# Nanobody variants against a Gossypium glycogen-binding domain protein

The target was the AMP-activated protein kinase glycogen-binding domain-containing protein from Gossypium.

Target sequence: MMQIRNHPLVQKSTHYKDFHQEQKRAVMITWCFGGKRVAITGSWENWKTIEPLHSLGKDFIIIKMLPFGVYHYQFIVDELRRYAPNLPCEFDESGNAYNILDLHVFLNFVFHLDCRFIKQR

Starting nanobody, numbered sequentially along the chain: QVQLVESGGGLVQAGGSLRLSCAASGRTFSLDGMGWFRQAQGKEREFVATISLNGGSTYYTNSVKGRFTISRDDATNTVYLQMNSLKPEDTAIYYCAAATRYIPTKKRVIMTIDYWGQGTQVTVSS

In silico complex, binder last:
């Protein structure tokens, strides 16, 4: 029977991951540039999933529960990849474009990314 | 609100030059950056060049480096795109863009594009 189970191996790895995953924030993301079918994909699940947005009048909406962090994401509108230019975007020298979400700067528990309200600001 | 008006587009032979202008009017005090995007037929609107309104730093997509120069008139909110050595693949509608948030880095630009111009056509013939 080993007597080393109190050593830092167990405590270090578990402690770091638990802290990071315990606090999630609700983020409301809106697409308001038309289309019939709108979905979203992002770095929050390593680009592995495509999630449909719910249609609400002319707009499309999804609520994501996300831990603090910085995320990149894209919309998929009628099978074509798009970005929302009136939300924060990142552009690189090769022409790649992504929306970016930084959940380190908000102090509120519910966050809204709504292109209509930002555009009317 | 802010309004952006582009001018200077047209038809030009390959190897030629054009200069685009974008005049910003209205409540321009909140603008942090301005730039140019372009959209060729059947393609998504793509980034071309941007300039910071706070320090004048510039940022270009690779395909236009060395051929295009973005500049601004310090006395006005007018931005220019000097396009030299034009190629047929530069053919597109060019849109002026203005951002209230503009953060340039060494490898990327982060911005929120709040205003677009109407677009001006640039056509480069072979």
């Amino acid at each position: 029977m080993m007597q080393i189970r109190n050593h830092p191996l167990v405590q270090k790895s578990t402690h770091y991951k638990d802290f990071h995953q315990e606090q999630k924030r609700a983020v409301m993301i809106t697409w308001c540039f038309g289309g019939k079918r709108v979905a979203i994909t992002g770095s929050w699940e390593n680009w592995k999933t495509i999630e449909p947005l719910h249609s609400l009048g002319k707009d499309f909406i999804i609520i994501k529960m996300l831990p603090f962090g910085v995320y990149h994401y894209q919309f998929i509108v009628d099978e074509l990849r798009r970005y929302a230019p009136n939300l924060p975007c990142e552009f690189d020298e090769s022409g790649n474009a992504y929306n970016i979400l930084d959940l380190h700067v908000f102090l509120n528990f519910v966050f809204h990314l709504d292109c209509r309200f930002i555009k009317q600001r | 609100q802010v309004q952006l008006v582009e001018s200077g587009g047209g038809l030009v032979q390959a190897g030629g030059s054009l200069r685009l202008s974008c005049a910003a009017s209205g409540r321009t005090f909140s603008l942090d950056g301005m730039g140019w995007f372009r959209q060729a037929q059947g393609k998504e609107r793509e980034f071309v060049a941007t300039i910071s309104l706070n320090g004048g730093s510039t940022y270009y997509t690779n395909s236009v480096k060395g051929r295009f120069t973005i500049s601004r008139d310090d006395a006005t909110n007018t931005v220019y795109l000097q396009m030299n050595s034009l190629k047929p693949e530069d053919t597109a509608i060019y849109y002026c863009a203005a951002a209230t948030r503009y953060i340039p880095t060494k490898k990327r630009v982060i911005m929120t594009i709040d205003y677009w111009g109407q677009g001006t056509q640039v056509t480069v013939s072979s």

All structures and effects on binding were computed predictions, not measurements.

## 1. Binder positions 108 and 113

With Arg108 to Ser and Ile113 to Leu, both in CDR3, recognition of the target was predicted to deteriorate sharply. Arg108 had formed a salt bridge with target Glu90, while Ile113 had packed against target Pro85 and Phe91 and made a backbone hydrogen bond to Pro85. The variant could not be docked reliably, and the starting nanobody remained the working design.

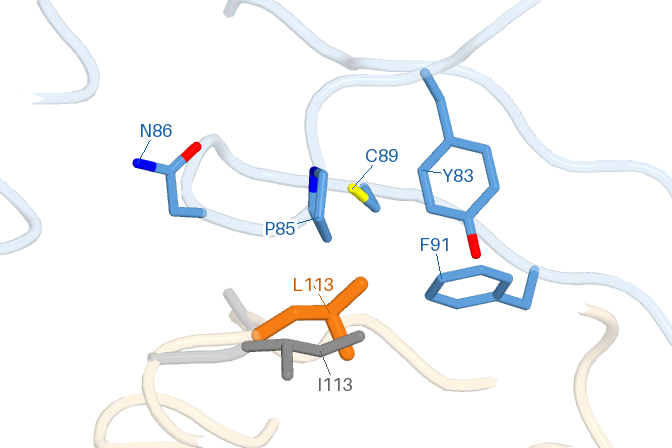
Ile113 to Leu overlaid on the earlier pose near target Pro85 and Phe91, with the old side chain gray, the new one orange and target residues blue. The close-ups each come from a single predicted structure, whose polar contacts are dashed; some don't hold up in repeat predictions, and the text doesn't count them.

## 2. Binder positions 100 and 108

Introduced into the working design, Thr100 to Trp and Arg108 to Trp produced a large loss in predicted binding. Thr100 had made no lasting contact, whereas Arg108 had lain against target Glu90 and Asp92. A bulky indole may have suited that acidic pair poorly, but no dependable pose emerged to show it. Both mutations were dropped.

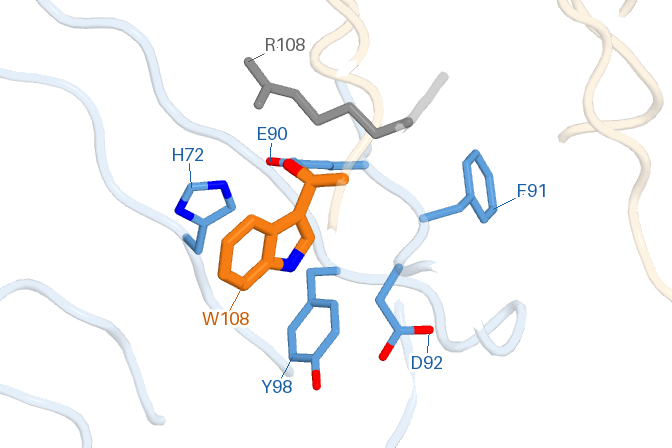
Arg108 to Trp beside target Glu90, Phe91 and Asp92.

## 3. Binder positions 59 and 113

The computed verdict on Tyr59 to Asn with Ile113 to Gln was strongly detrimental. Tyr59, in CDR2, had rested on target Glu93 and hydrogen-bonded to its backbone. Replacing both the ring and the hydrophobic Ile113 with polar amides plausibly weakened packing at two sites, although the variant's placement was uncertain. It was set aside.

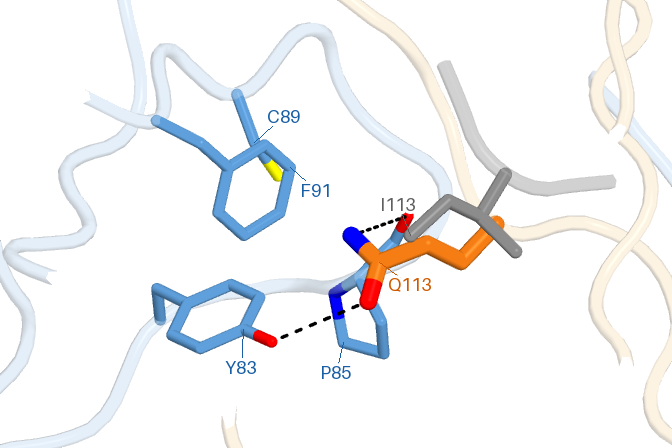
Ile113 to Gln near target Tyr83, Pro85 and Phe91.

## 4. Binder positions 107 and 108

With Lys107 to Arg and Arg108 to Ser, recognition was predicted to improve. Ser108 replaced the salt bridge to target Glu90 with a hydrogen bond and still packed against Glu90 and Asp92. Arg107, like the lysine, only grazed target residues 91 to 93. The salt bridge thus appeared dispensable, casting suspicion on Leu113 in variant 1. This became the working design.

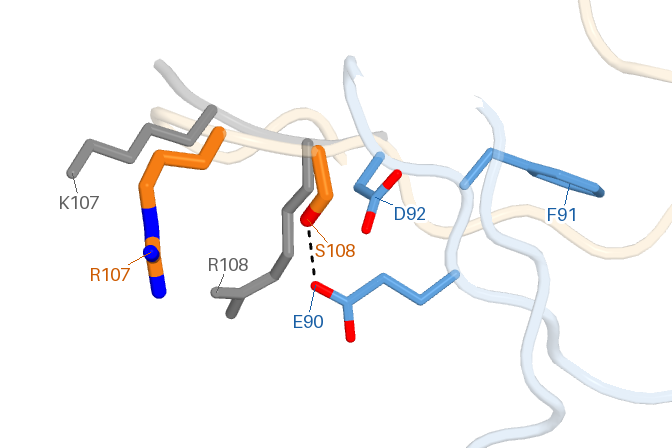
Arg108 to Ser and Lys107 to Arg beside target Glu90, Phe91 and Asp92.

## 5. Binder positions 32, 112 and 114

Added to the working design, Asp32 to Lys, Thr112 to Met and Asp114 to Ala produced a gain in predicted binding. Thr112 had touched target Asn86 and Leu87; Met112 lay against the more hydrophobic pair Leu87 and Pro88, although binder Val109 lost its packing against target Phe91. Neither Lys32, in CDR1, nor Ala114 held a contact, but removing two negative charges may have suited this acidic site. Their contributions were not separated, and all three mutations were carried forward.

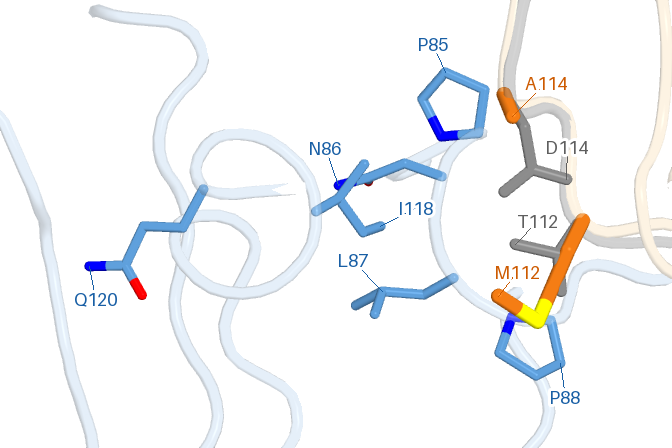
Thr112 to Met and Asp114 to Ala near target Asn86, Leu87, Pro88 and Ile118.

## 6. Binder positions 107, 108 and 113

Arg107 to Lys, Ser108 to Arg and Ile113 to Ala together received a strongly detrimental computed verdict. The first two restored the starting residues and the salt bridge to target Glu90. Ala113 lost the backbone bond to target Pro85 and the packing against Pro85 and Phe91, probably because a methyl group could not fill the space. The variant was rejected.

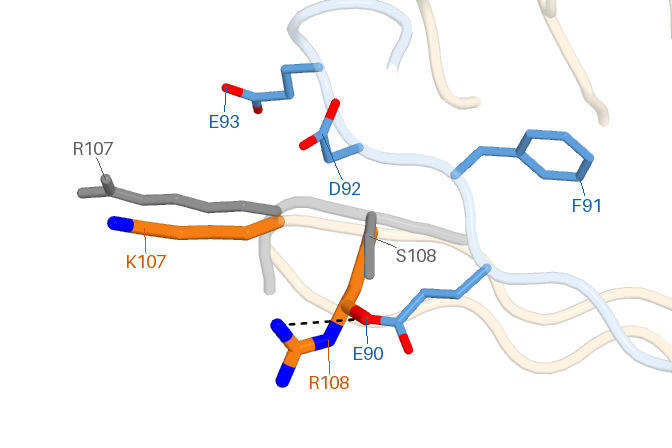
Ser108 to Arg and Arg107 to Lys alongside target Glu90, Asp92 and Glu93.

## 7. Binder positions 110 and 111

Once Ile110 to Val and Met111 to Phe were made, predicted recognition deteriorated greatly. Ile110 had packed against target Glu90 and Ile100, while Met111 had paired with the backbone of target Cys89 and leaned on Phe91. Shortening one side chain and stiffening the other may have disturbed this strand pairing, but there was no trustworthy pose to inspect. Neither was kept.

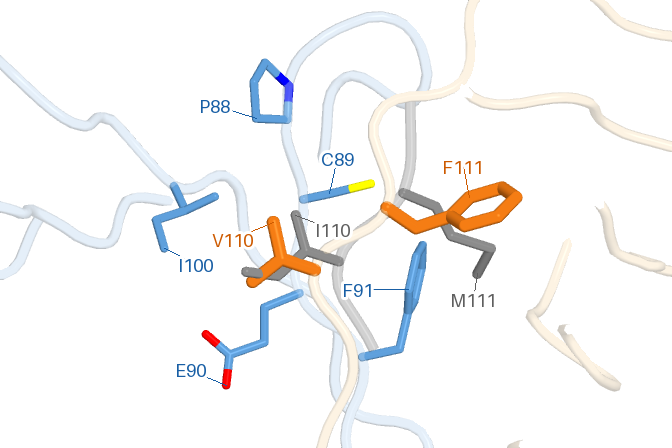
Met111 to Phe and Ile110 to Val near target Cys89, Glu90, Phe91 and Ile100.

## 8. Binder positions 59 and 107

In the working design, Tyr59 to Asp and Arg107 to Asp produced a steep loss in predicted binding. Tyr59 had covered target Asp92 and Glu93, which Arg107 had also brushed. Two new carboxylates would probably be repelled there, although the binding mode was unresolved. The variant was discarded.

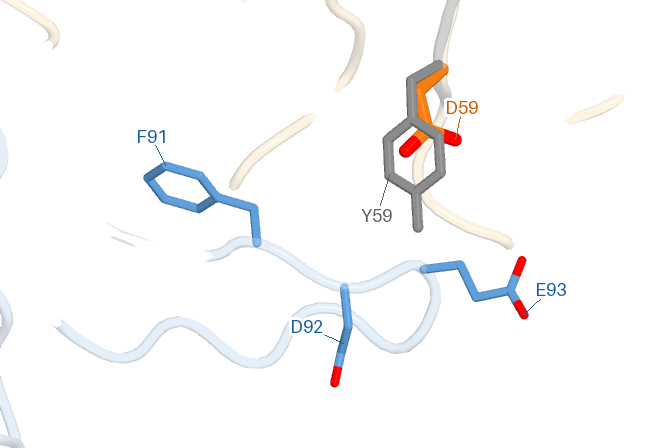
Tyr59 to Asp overlaid on the earlier pose beside target Asp92 and Glu93.

## 9. Binder positions 59 and 115

The computed verdict on Tyr59 to Trp with Tyr115 to Val was inconsequential. Trp59 gave up the tyrosine's packing and hydrogen bond, only skimming target Phe91 and Glu93. Val115, in CDR3, lost a faint contact with target Arg121. The contacts did not explain why these losses cost so little, and the working design stood.

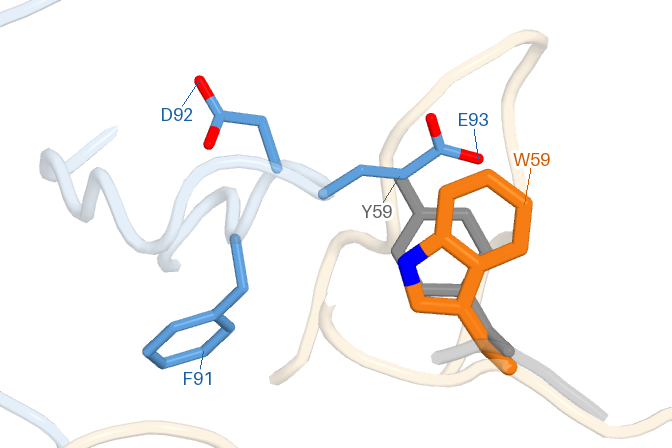
Tyr59 to Trp beside target Phe91, Asp92 and Glu93.

## 10. Binder positions 107, 112 and 113

With Arg107 to Leu, Met112 to Phe and Ile113 to Leu, recognition was expected to deteriorate severely. The mutations removed a positive charge near target Asp92 and Glu93 and reshaped the side chains that had met target Pro85, Leu87 and Pro88. No reliable complex emerged, as with Leu113 before, hinting that hydrophobicity alone was insufficient there. None was retained.

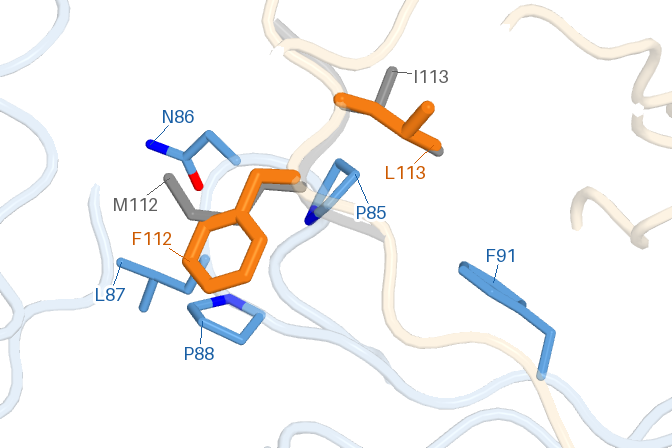
Met112 to Phe and Ile113 to Leu overlaid on the earlier pose near target Pro85, Leu87 and Pro88.

## 11. Binder positions 59 and 115

Brought into the working design, Tyr59 to Phe and Tyr115 to Ala produced a gain in predicted binding. Phe59 lost the hydrogen bond to target Glu93 but still packed against Asp92 and Glu93, suggesting that the ring's fit mattered more than its hydroxyl. Ala115 shed the marginal contact with target Arg121, and binder Arg107 now settled against Glu93. Neither mutation was tested alone, and both were carried forward.

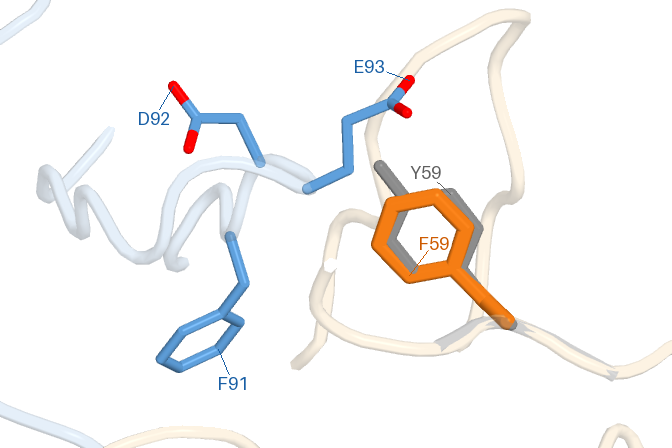
Tyr59 to Phe beside target Phe91, Asp92 and Glu93.

## 12. Binder positions 101, 107 and 112

Arg101 to Asp, Arg107 to Lys and Met112 to Trp drew a detrimental computed verdict. Asp101 lost a glancing contact with target Pro88, while Lys107 preserved the packing and backbone bond that Arg107 now made with target Glu93. Trp112 hydrogen-bonded to the backbone of target Asn86 but left Leu87. Binder Ile113 lost both its contacts with target Pro85 and touched Phe91 instead, perhaps displaced by its bulky neighbor. The working design was unchanged.

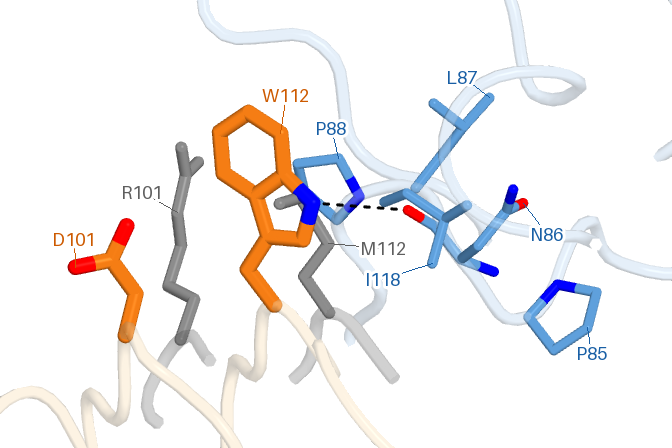
Met112 to Trp and Arg101 to Asp near target Pro85, Asn86, Leu87 and Pro88.

## 13. Binder positions 108 and 113

When Ser108 to Gly and Ile113 to Phe were made, predicted recognition deteriorated drastically. Glycine removed the hydroxyl available to target Glu90, and phenylalanine may have been too large for the place against target Pro85. Without a credible pose, neither explanation could be checked. Both mutations were dropped.

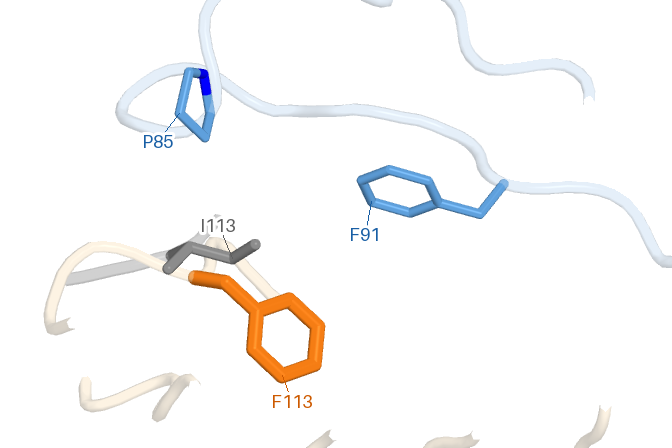
Ile113 to Phe overlaid on the earlier pose near target Pro85 and Phe91.

## 14. Binder positions 107 and 113

Placed in the working design, Arg107 to Lys and Ile113 to Asp produced a large loss in predicted binding. Lys107 lost the backbone bond to target Glu93, and Asp113 no longer held target Pro85. Since Lys107 had kept that bond in variant 12, the charge placed at a hydrophobic contact was the likelier cause. The variant was rejected.

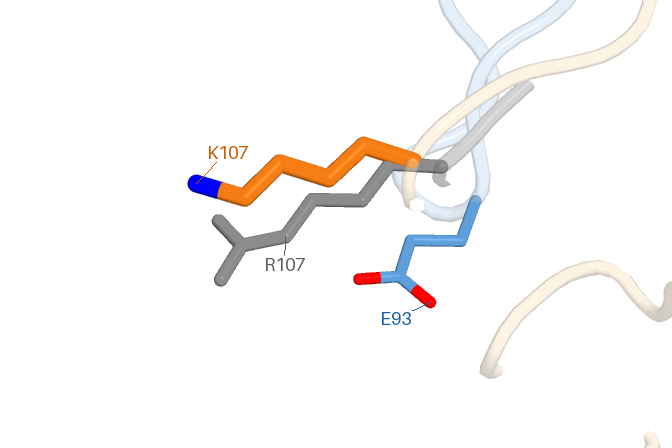
Arg107 to Lys beside target Glu93.

## 15. Binder positions 108, 111 and 114

For Ser108 to Lys, Met111 to Ile and Ala114 to Thr, the computed verdict was detrimental. Lys108 formed a salt bridge with target Glu90, Ile111 kept the contacts with target Cys89 and Phe91, and Thr114 made no lasting contact. At target Glu93, binder Lys65 gained packing but binder Arg107 lost its backbone bond, possibly outweighing the salt bridge. None of the mutations was adopted.

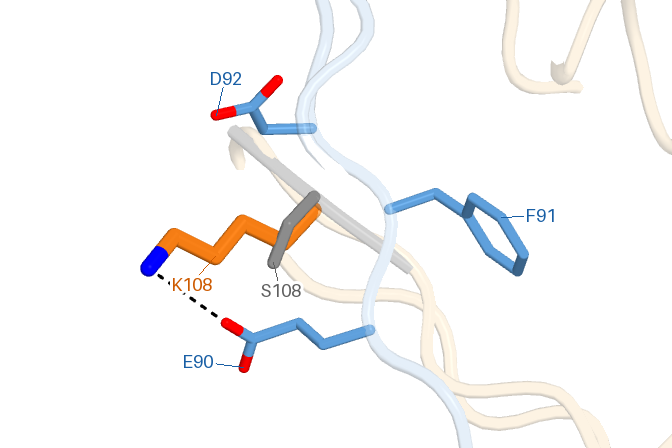
Ser108 to Lys beside target Glu90, Phe91 and Asp92.

## The best design and what the target favored

Variant 11 was the best design, with a confidently modelled interface and far better predicted binding than the start. It carried Lys32, Phe59, Arg107, Ser108, Met112, Ala114 and Ala115.

Final sequence: QVQLVESGGGLVQAGGSLRLSCAASGRTFSLKGMGWFRQAQGKEREFVATISLNGGSTFYTNSVKGRFTISRDDATNTVYLQMNSLKPEDTAIYYCAAATRYIPTKRSVIMMIAAWGQGTQVTVSS

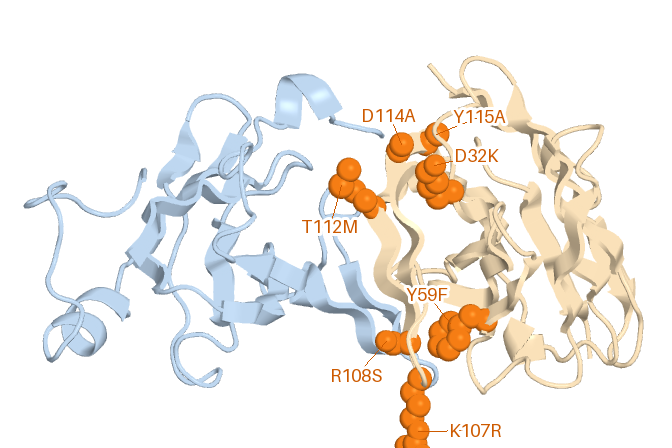
The final complex, with the target pale blue, the binder pale orange and side chains that differ from the start as orange spheres.

The predictions favored a CDR3 running along the target's strand and adjoining loops, with binder residues 107, 109, 111 and 113 bonded to the backbone of target Glu93, Phe91, Cys89 and Pro85, respectively. Hydrophobic side chains supported this pairing: Ile110 against target Ile100, Met111 against Phe91, Met112 against Leu87 and Pro88, and Ile113 against Pro85. Every variant replacing Ile113 fared far worse, though each carried other mutations too.

At the acidic patch of target Glu90, Asp92 and Glu93, the predictions favored Arg107, a small hydrogen-bonding residue at 108 and an aromatic ring at 59, with Phe in the best design. The framework contacts were never varied. Binder Phe37 and Phe47 met target Phe91, Trp116 met Pro85, Glu44 and Arg45 held Arg82 and Tyr83, and Thr61, Asn62 and Lys65 engaged Glu93.

The predictions argued against replacing Ile113, adding carboxylates facing the acidic patch, placing bulky aromatics at 108, 111 or 112, and trading backbone pairing for an extra side-chain bond.